# An antibody Fv against a bacterial nitroreductase domain-containing protein

We begin with an antibody Fv that sits across a helix and several loops of its target, a bacterial nitroreductase domain-containing protein. Every structure and binding effect we discuss is computed, and none is an experimental observation.

Target: METIEALIHRRSCRNYSDRPVEAEKLARIIEAGQYAPSGMGRQPVTFVAVTDPVTVERLSQLNAQVMGSNSDPFYGAKTVVVVLVDRSVPTHLEDGSLAMGNLLNAAYALGVDSCWIHRAHEVFDSPEGLELLASWGLPADGSLRGVGNCILGYAEDTLPEAKPRRDNVVYVK

Starting design: VH: DVQLKQSGSSLVQPSQSLSVTCTVSGFSLTKYLIHWVRQSPGKGLEWLGVIWGAGLAFYNAAFISRLSITKDNSKSQVFFKMNSLQARDTAIYYCAREFYDQYGMTYMDYWGQGTSVTVSS VL: DIQVTQTPSSLSASLGGKVTITCKTSQDILGGLAWYQHKPGKGPRLLIHYSDILQPGIPSRFSGSGSGRDYSFSISNLEPEDIATYYCLQSFKISTFGGGTKLEIK

Backbone model:
């Protein structure tokens, strides 16, 4: 698949089947995230690949509590890559967001469906989220900020078509 | 075909517990969430809680202190237990399967037949 | 939590007629609303999801519309089998049902 076609045709998946993401593909997706650009090459991003079903559901429930909903914000996905950033780095949000973008596009290039799930910030600033960080051997002192949850899996149904692009380009000659 | 079949008691004395078993067929409990909803006389439908694929449960805050939802995936069974019943808990209790659409919104598409519960006073 | 106000609480209409039921929510639910039919002795039946999408096998005489905080449900060409209580459900936050509308056909 040509790179430009992948970048244009990727769609977020919000309904996942039970099919697990193969460990080899997951490793390749995370590697793509690791090669995202970062300010001054500081690489301030930490990736947490979660495939344990109880832990995935715990993360989704914490997210649902922030959202104030009883719906599953992970849409049945069984794999999530949490993107965390070193809060002390001036470009940390940009760096984490580029890493998320690479995860999403690499997943599509490998035939894996994905979606960016918000509220990682709130979850990993919460007492429960800090306990999870500590249990993973990560700093739980507020130095890490959640940027996103990249859920991964395979679509249960056909994905919706893209909306038409707005006319939002200005050329300066 | 997708089916949810309910059992459990119909008559309960005040302060006792209600237990209802929902047995499912035609789908996997590891993929689909199961909701519990009741219909009280004169009050309509009220959402009580949900059990997730790996067995974690999320409850309506008004019921969290006395409600327990568990399951056995290998038996295709979900177990609903509510303690300390009072007359106001007289209702028809339903289990229902969660449905996702392609827009990521969730609903309850298949329902059990209901378990009628009367709390004598 | 989101409050859901369903009106009217009861309706009486003629065969072949049309009825409309409304649900108003206390905040924007972004189309996350469903409509259910409930008959005695049976579980509720999902008719419409995402405000206006019919479930497979539901006749096209059932319809839904709305956005934001205001949603409507209509039944055209009423048939005797449509005698039921109808509920809306918002699933944008903690699931909340409307108070229900009992439909009778005279």
């Amino acid at each position: 698949m040509e790179t430009i076609e992948a970048l244009i045709h990727r769609r977020s998946c919000r309904n996942y089947s039970d099919r697990p993401v193969e460990a080899e593909k997951l490793a390749r997706i995370i590697e793509a995230g690791q090669y995202a650009p970062s300010g001054m090459g500081r690489q301030p991003v930490t990736f947490v690949a979660v495939t344990d079903p109880v832990t995935v559901e715990r993360l989704s429930q914490l997210n649902a509590q922030v959202m104030g909903s009883n719906s599953d914000p992970f849409y049945g996905a069984k794999t999530v890559v949490v993107v965390l950033v070193d809060r002390s780095v001036p470009t940390h949000l940009e760096d984490g967001s580029l890493a998320m973008g690479n995860l999403l596009n690499a997943a599509y290039a490998l035939g894996v469906d994905s979606c960016w799930i918000h509220r990682a910030h709130e979850v990993f600033d919460s007492p429960e989220g800090l306990e999870l960080l500590a249990s993973w051997g990560l700093p739980a002192d507020g130095s890490l900020r959640g940027v996103g949850n990249c859920i991964l899996g395979y679509a249960e149904d056909t994905l919706p078509e893209a909306k038409p692009r707005r006319d939002n380009v200005v050329y300066v000659k | 075909d997708v089916q949810l079949k309910q059992s459990g008691s119909s008559l309960v004395q005040p302060s006792q517990s209600l237990s209802v078993t929902c047995t499912v067929s035609g789908f996997s409990l590891t993929k689909y969430l199961i909701h519990w909803v009741r219909q009280s006389p004169g009050k309509g439908l009220e959402w009580l809680g949900v059990i997730w694929g790996a067995g974690l449960a999320f409850y309506n805050a008004a019921f969290i202190s006395r409600l327990s939802i568990t399951k056995d995936n290998s038996k295709s069974q979900v177990f609903f237990k509510m303690n300390s019943l009072q007359a106001r808990d007289t209702a028809i209790y339903y289990c229902a399967r969660e449905f996702y659409d392609q827009y990521g919104m969730t609903y309850m598409d298949y329902w059990g037949q209901g378990t009628s519960v009367t709390v004598s006073s | 939590d989101i409050q859901v106000t369903q009106t009217p609480s009861s309706l009486s209409a003629s065969l072949g007629g049309k009825v409309t039921i409304t649900c108003k929510t206390s905040q924007d639910i972004l189309g996350g609303l469903a409509w259910y039919q409930h008959k005695p002795g049976k579980g509720p039946r999902l008719l419409i999801h995402y405000s206006d999408i019919l479930q497979p096998g539901i006749p096209s005489r059932f319809s839904g519309s709305g956005s934001g905080r205001d949603y409507s449900f209509s039944i055209s060409n009423l048939e005797p089998e449509d005698i039921a209580t109808y509920y809306c459900l918002q699933s944008f936050k903690i699931s909340t049902f409307g108070g229900g509308t009992k439909l009778e056909i005279k």

Numbering is sequential along each chain. Binder residues carry the label VH or VL, and all others belong to the target.

In CDR-H2, VH Trp52, VH Ala54 and VH Leu56 lie along the helix around Glu57. CDR-L3 follows the loop from Met67 to Asn70. In CDR-H3, VH Tyr100 reaches Asn15, Asp72 and Tyr75, while in CDR-H1, VH Lys31 forms a salt bridge with Glu156. We compare each candidate with the parent sequence, meaning the best design so far.

## The helix and the central loop

Our first candidate, VH A54E, is favored by the calculation and becomes the parent sequence. Like alanine, glutamate rests against Pro53, Val54 and Glu57 and bonds to Glu57 through its backbone. Nearby, VH Leu33 and VH His35 gain contacts, while VL Ser95 loses a backbone hydrogen bond. The unchanged local contacts do not explain the gain.

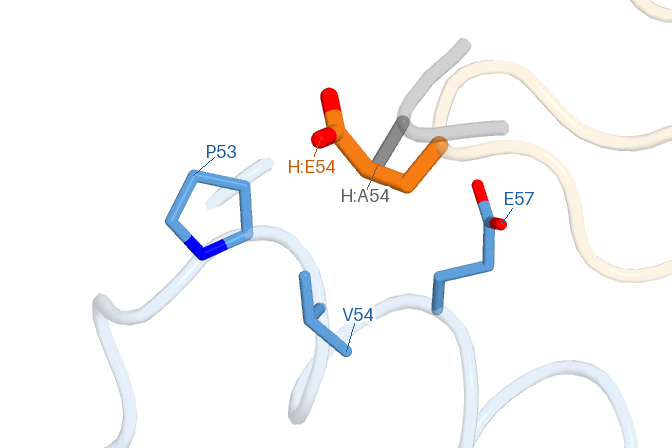
VH A54E beside Pro53, Val54 and Glu57, with the old side chain gray, the new one orange and target residues blue. Only one of the repeated predictions is pictured each time, with dashes for its possible hydrogen bonds; a bond that most other predictions lack is treated as absent in the text.

In CDR-L3, VL K93Y has a strongly negative predicted effect. Lysine donates a hydrogen bond to the backbone of Met67, and with tyrosine the complex cannot be placed reliably. Perhaps a rigid ring cannot reproduce the reach of a flexible amine.

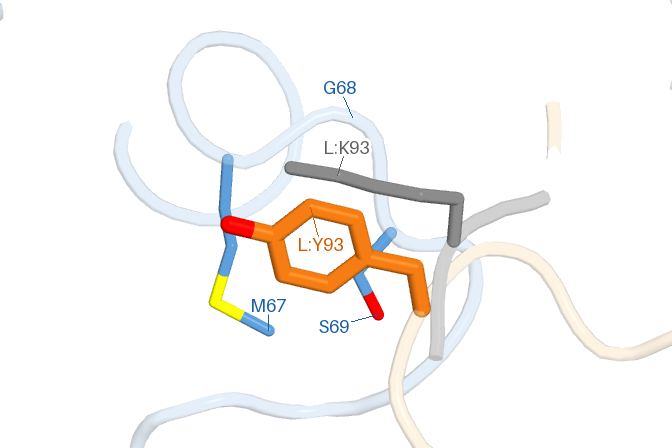
VL K93Y near Met67, Gly68 and Ser69.

## The loops facing CDR-H3 and CDR-L3

VH Y100D is far inferior by the score. Tyrosine lies against Asn15, Asp72 and Tyr75 and hydrogen-bonds to Asp72. We have no dependable structure for the variant, but aspartate plausibly gives up that packing while bringing a negative charge toward another.

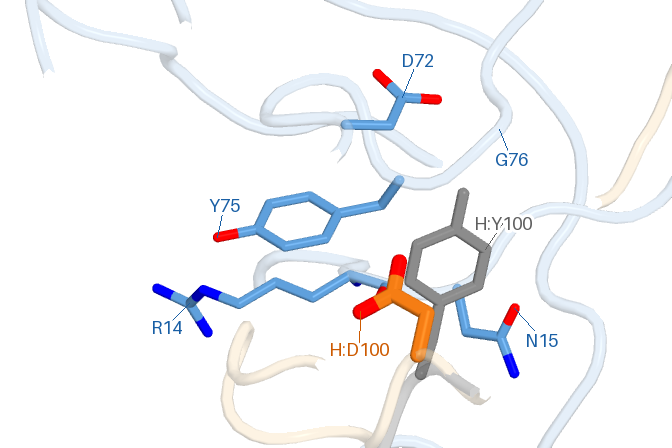
VH Y100D, overlaid on the earlier design's pose, near Asn15, Asp72 and Tyr75.

Pairing VH Q102S with VL S95H leaves predicted affinity about the same, and neither is kept. In CDR-H3, serine touches Pro160 as glutamine does. In CDR-L3, histidine retains the hydrogen bond to Asn70 and adds packing and a backbone bond there. Contacts elsewhere come and go, with no net benefit.

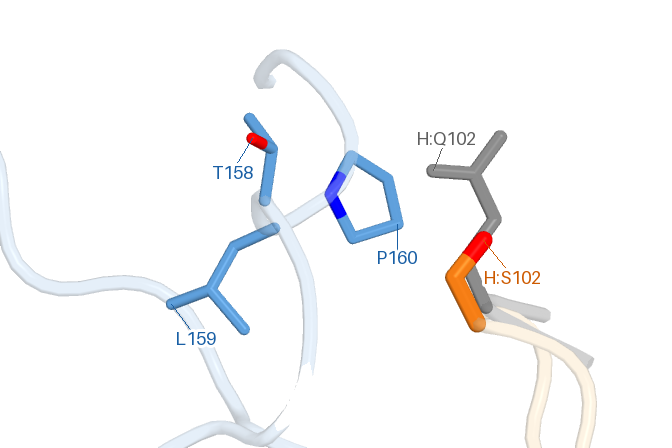
VH Q102S beside Thr158, Leu159 and Pro160.

VH G104D is expected to reduce affinity sharply. This CDR-H3 glycine bonds to Tyr75 through its backbone, and the variant's binding mode is uncertain. The loop may need glycine's small size or its access to unusual backbone angles.

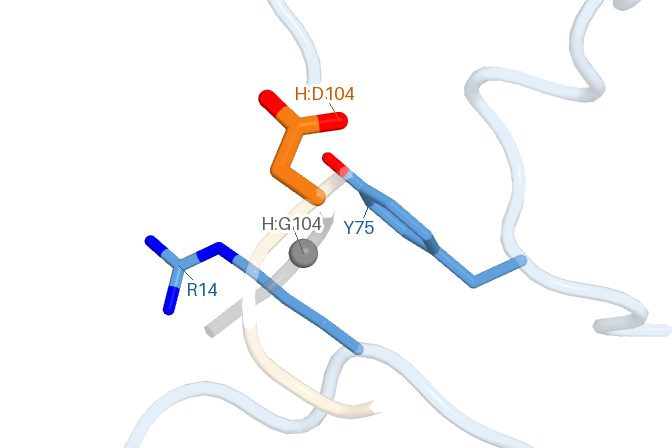
VH G104D near Arg14 and Tyr75.

For VH Q102R the predicted effect is positive, and we carry it forward. Where glutamine leans on Pro160, arginine hydrogen-bonds to the backbone of Thr158 and Leu159, and VH Tyr103 takes over the Pro160 contact. A long side chain tipped with hydrogen-bond donors seems well suited to this loop's carbonyls.

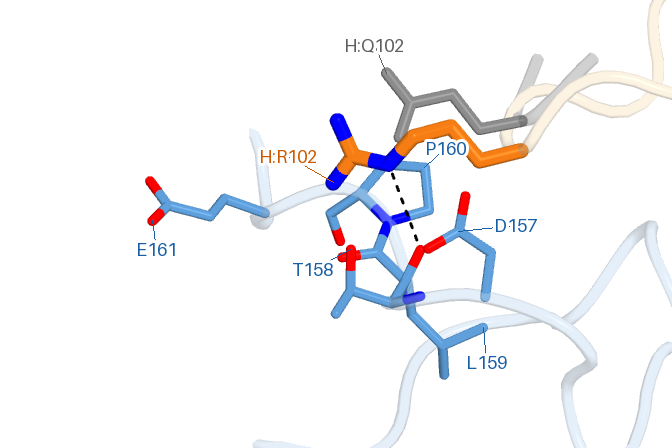
VH Q102R along the target segment from Asp157 to Glu161.

## Along CDR-H2

The calculation disfavors VH G53V. The backbone hydrogen bond to Glu57 survives, and VH Phe58 even gains a contact with Ser69, so the contacts offer no explanation. A branched side chain may strain this turn.

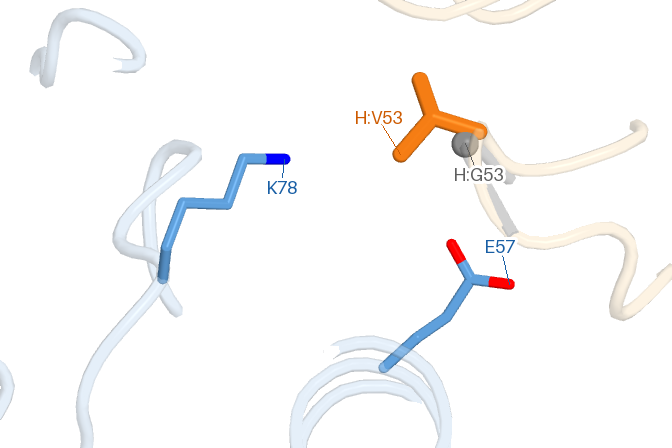
VH G53V near Glu57 and Lys78.

VH F58Q is essentially level by the score, so the parent sequence stays. Glutamine keeps the ring's contact with Asn70 and adds a hydrogen bond to the Ser69 backbone. That bond may only repay the cost of taking a polar group out of water.

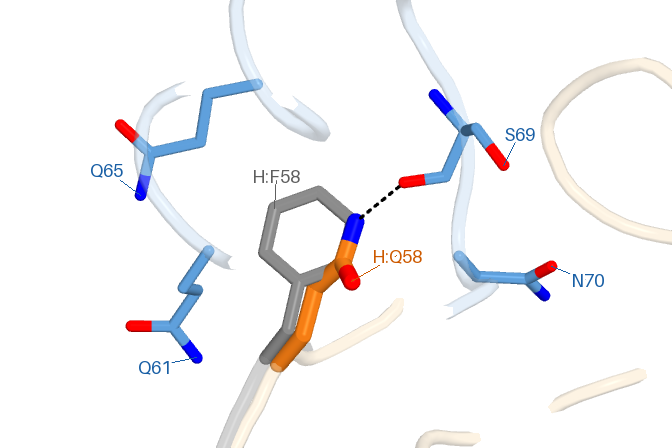
VH F58Q with Gln61, Gln65, Ser69 and Asn70.

## Around Asp18, Asp72 and Glu156

Together, VH K31R and VH Y100R are expected to enhance affinity greatly, and both enter the parent sequence. VH Arg31 preserves lysine's salt bridge to Glu156 and adds one to Asp18. VH Arg100 still lies against Asn15 and Tyr75, but now forms a salt bridge with Asp72 and side-chain hydrogen bonds to Asn15 and the Tyr75 backbone. Charge complementarity is a likely reason, consistent with the earlier aspartate result, though we cannot divide the credit between the substitutions.

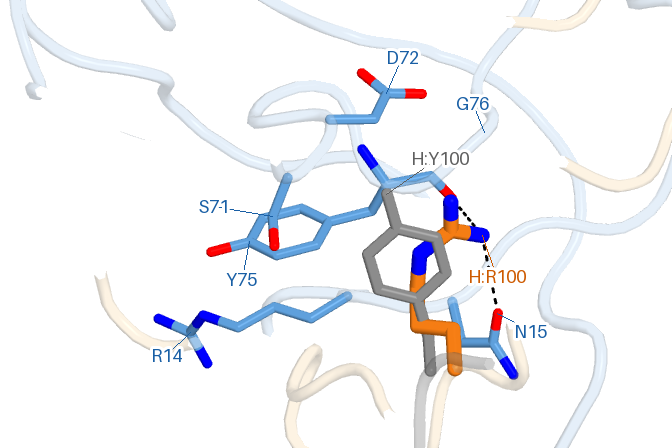
VH Y100R among Asn15, Asp72 and Tyr75.

The combination of VH R100Y and VH R102T is strongly disfavored by the calculation. Tyrosine packs against Asn15, Asp72 and Tyr75 without arginine's salt bridge or hydrogen bonds. Threonine only grazes its loop, giving up the bonds to Thr158 and Leu159. Either loss could matter, and keeping VH Arg31 does not make up for them.

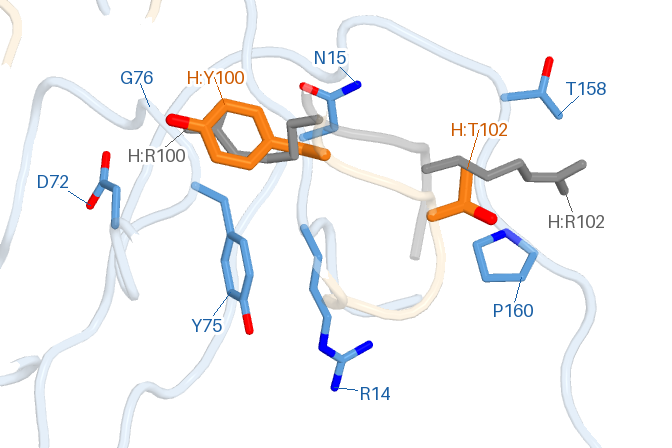
VH R100Y and VH R102T with Asn15, Asp72, Tyr75, Thr158 and Pro160.

## From Gln61 to Ser71

VL S91G is inferior by the score. Serine bonds to Ser71 through its backbone, whereas glycine hardly reaches it. VL Phe92 and VL Lys93 also lose their bonds to Ser69 and Met67, respectively. Since glycine has the same backbone groups, we can infer that serine helps hold CDR-L3 in shape.

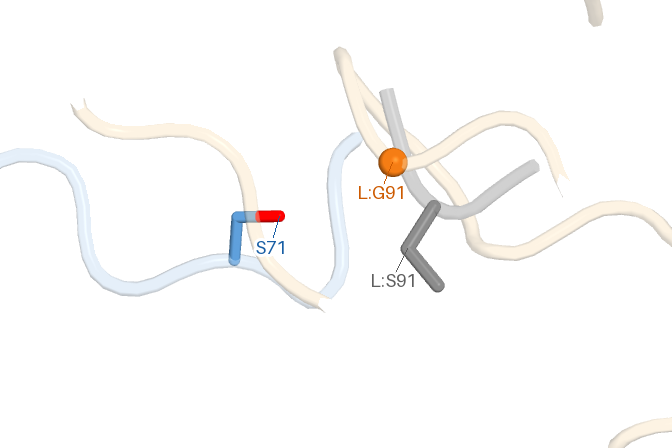
VL S91G beside Ser71.

With VH A57T, predicted affinity hardly moves, and we retain alanine. This CDR-H2 position goes from brushing Gln61 to making a backbone hydrogen bond with it. Notice again that an added bond need not improve a design.

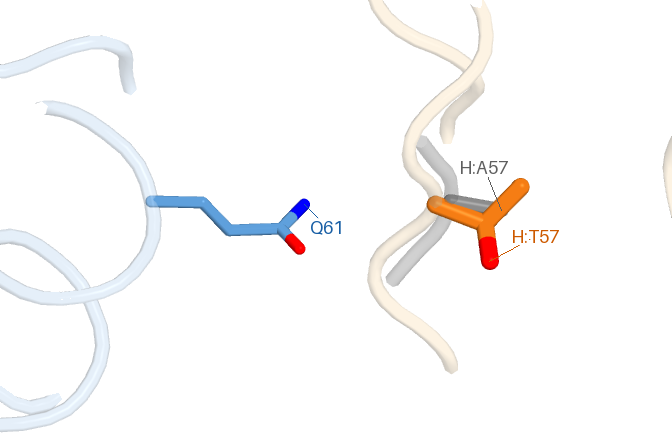
VH A57T beside Gln61.

## The tips of the binding loops

VH Y103P has a large negative predicted effect. Tyrosine rests on Pro160, and the proline variant yields no trustworthy arrangement. Proline removes the aromatic ring and restricts the backbone, either of which might unsettle CDR-H3.

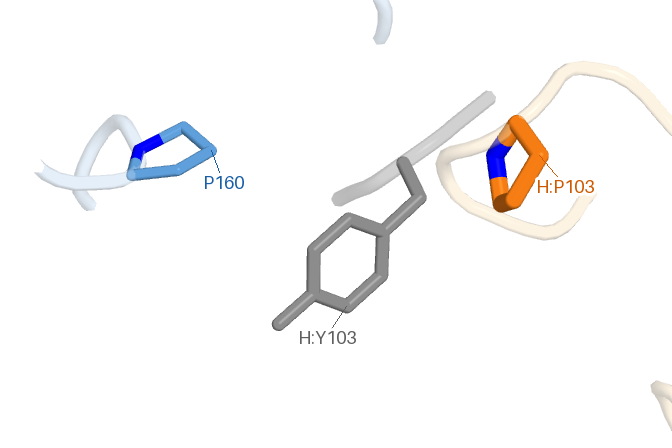
VH Y103P next to Pro160.

A candidate carrying VH A57G and VL I94R is expected to reduce affinity. Glycine turns a faint contact with Gln61 into a backbone hydrogen bond. Arginine trades isoleucine's packing on Ser69 for a bond between its own backbone and that of Gly68. Meanwhile, VL Ser91 and VL Phe92 lose their backbone bonds to the target. This suggests a disturbed CDR-L3, although neither substitution is tested alone.

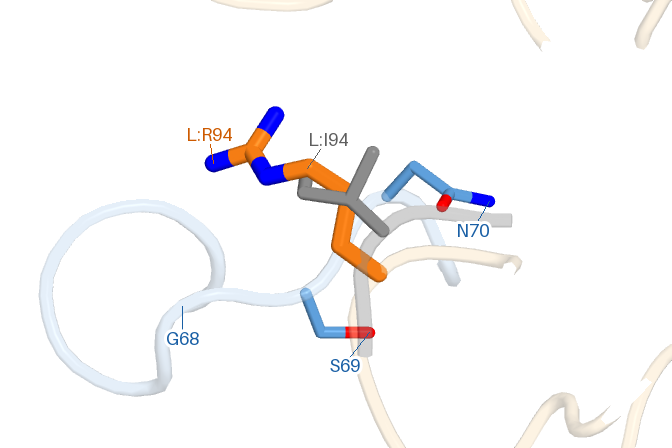
VL I94R along Gly68, Ser69 and Asn70.

By the score, VH G104N is far inferior. In this parent sequence, glycine only skims Arg14 and Tyr75. Asparagine packs against Tyr75 and bonds to Ser71 and Asp72, but VH Arg100 loses its backbone bond to Asn15, and CDR-H2 loses some helix contacts. Because a neutral side chain fares badly here, as aspartate does, size or backbone shape is a likelier cause than charge alone.

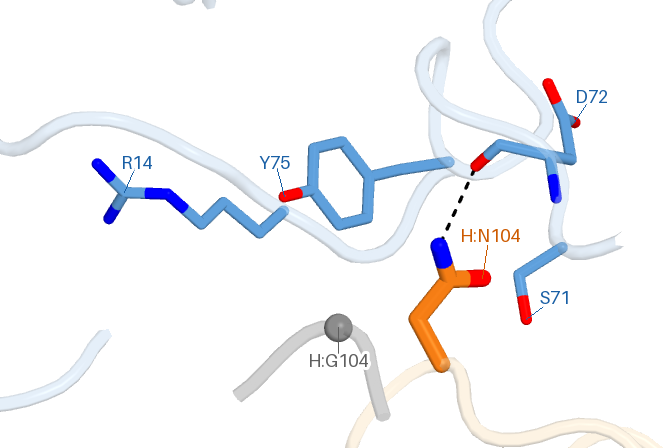
VH G104N among Arg14, Ser71, Asp72 and Tyr75.

## Around Asn70

The calculation is indifferent to VH H35Y in CDR-H1, and it is not adopted. Histidine scarcely meets Asn70, while tyrosine lies against it and bonds to its backbone. Contacts lost by VH Trp52 and VH Phe58 may offset that gain.

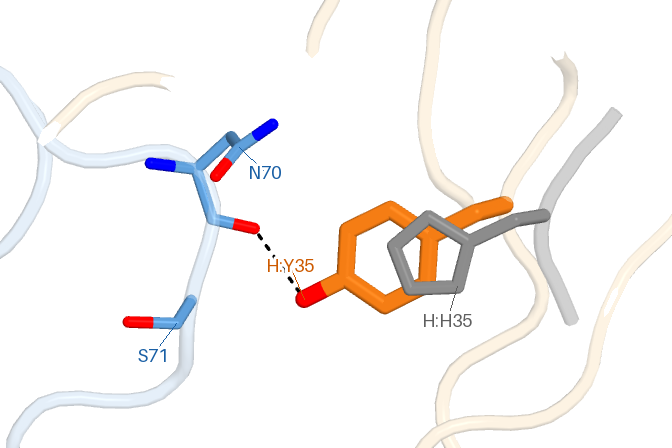
VH H35Y near Asn70 and Ser71.

For VH F58Q with VL S91V, the predicted effect is negative. Phenylalanine now spans Gln61, Ala64, Gln65, Ser69 and Asn70, whereas glutamine packs only against Asn70 and bonds to the Ser69 backbone. Valine loses serine's backbone bond to Ser71, and VL Phe92 lets go of Ser69. The resemblance to VL S91G points toward valine, but the neutral result for VH F58Q comes from an earlier parent sequence, so both may contribute.

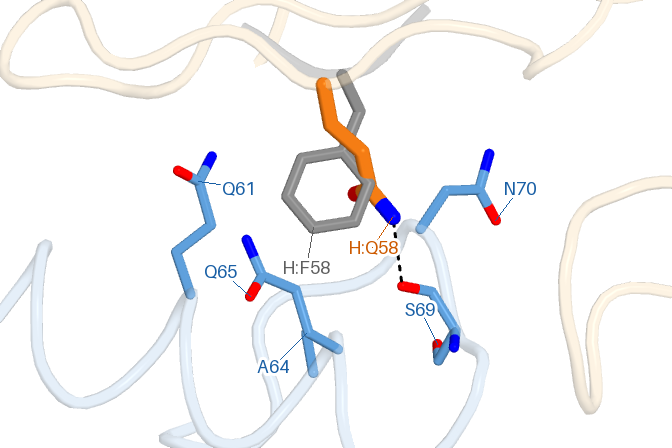
VH F58Q with Gln61, Ala64, Gln65, Ser69 and Asn70.

## The interface as a whole

The best design carries VH K31R, VH A54E, VH Y100R and VH Q102R, with VL unchanged. It is far superior to the starting design by the score, and its interface is predicted with confidence.

Final design: VH: DVQLKQSGSSLVQPSQSLSVTCTVSGFSLTRYLIHWVRQSPGKGLEWLGVIWGEGLAFYNAAFISRLSITKDNSKSQVFFKMNSLQARDTAIYYCAREFRDRYGMTYMDYWGQGTSVTVSS VL: DIQVTQTPSSLSASLGGKVTITCKTSQDILGGLAWYQHKPGKGPRLLIHYSDILQPGIPSRFSGSGSGRDYSFSISNLEPEDIATYYCLQSFKISTFGGGTKLEIK

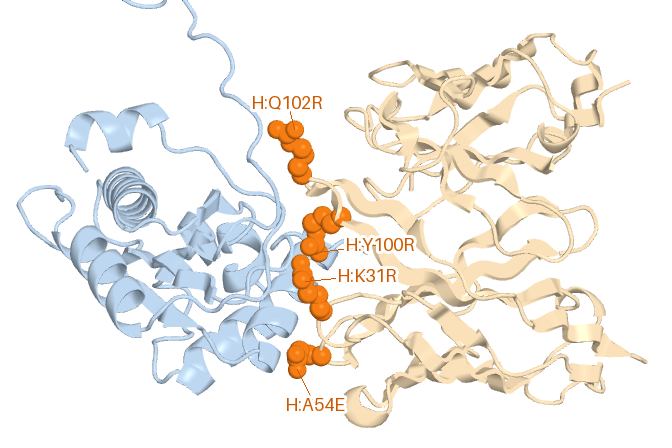
The final complex, with the target pale blue, the binder pale orange and side chains that differ from the start as orange spheres.

So what does this target want? The predictions favor long, positively charged hydrogen-bond donors facing its acidic loops: VH Arg31 at Asp18 and Glu156, VH Arg100 at Asp72, and VH Arg102 at the backbone of Thr158 and Leu159. The gain from the first two is shown only as a pair.

Along the helix, the favored design packs with aromatic and aliphatic side chains at VH Trp52, VH Leu56 and VH Phe58, and VH Glu54 is preferred to alanine for reasons that remain unclear. VH Tyr103 supplies a ring against Pro160. Along the central loop, the predictions favor keeping the small, polar VL Ser91, the flexible donor VL Lys93 and, less certainly, the hydrophobic VL Ile94.

They argue against an acid facing Asp72, proline in place of VH Tyr103, and added side chains at VH Gly53 or VH Gly104. They also discourage gaining a local contact at the expense of the backbone hydrogen bonds that seat CDR-H3 and CDR-L3.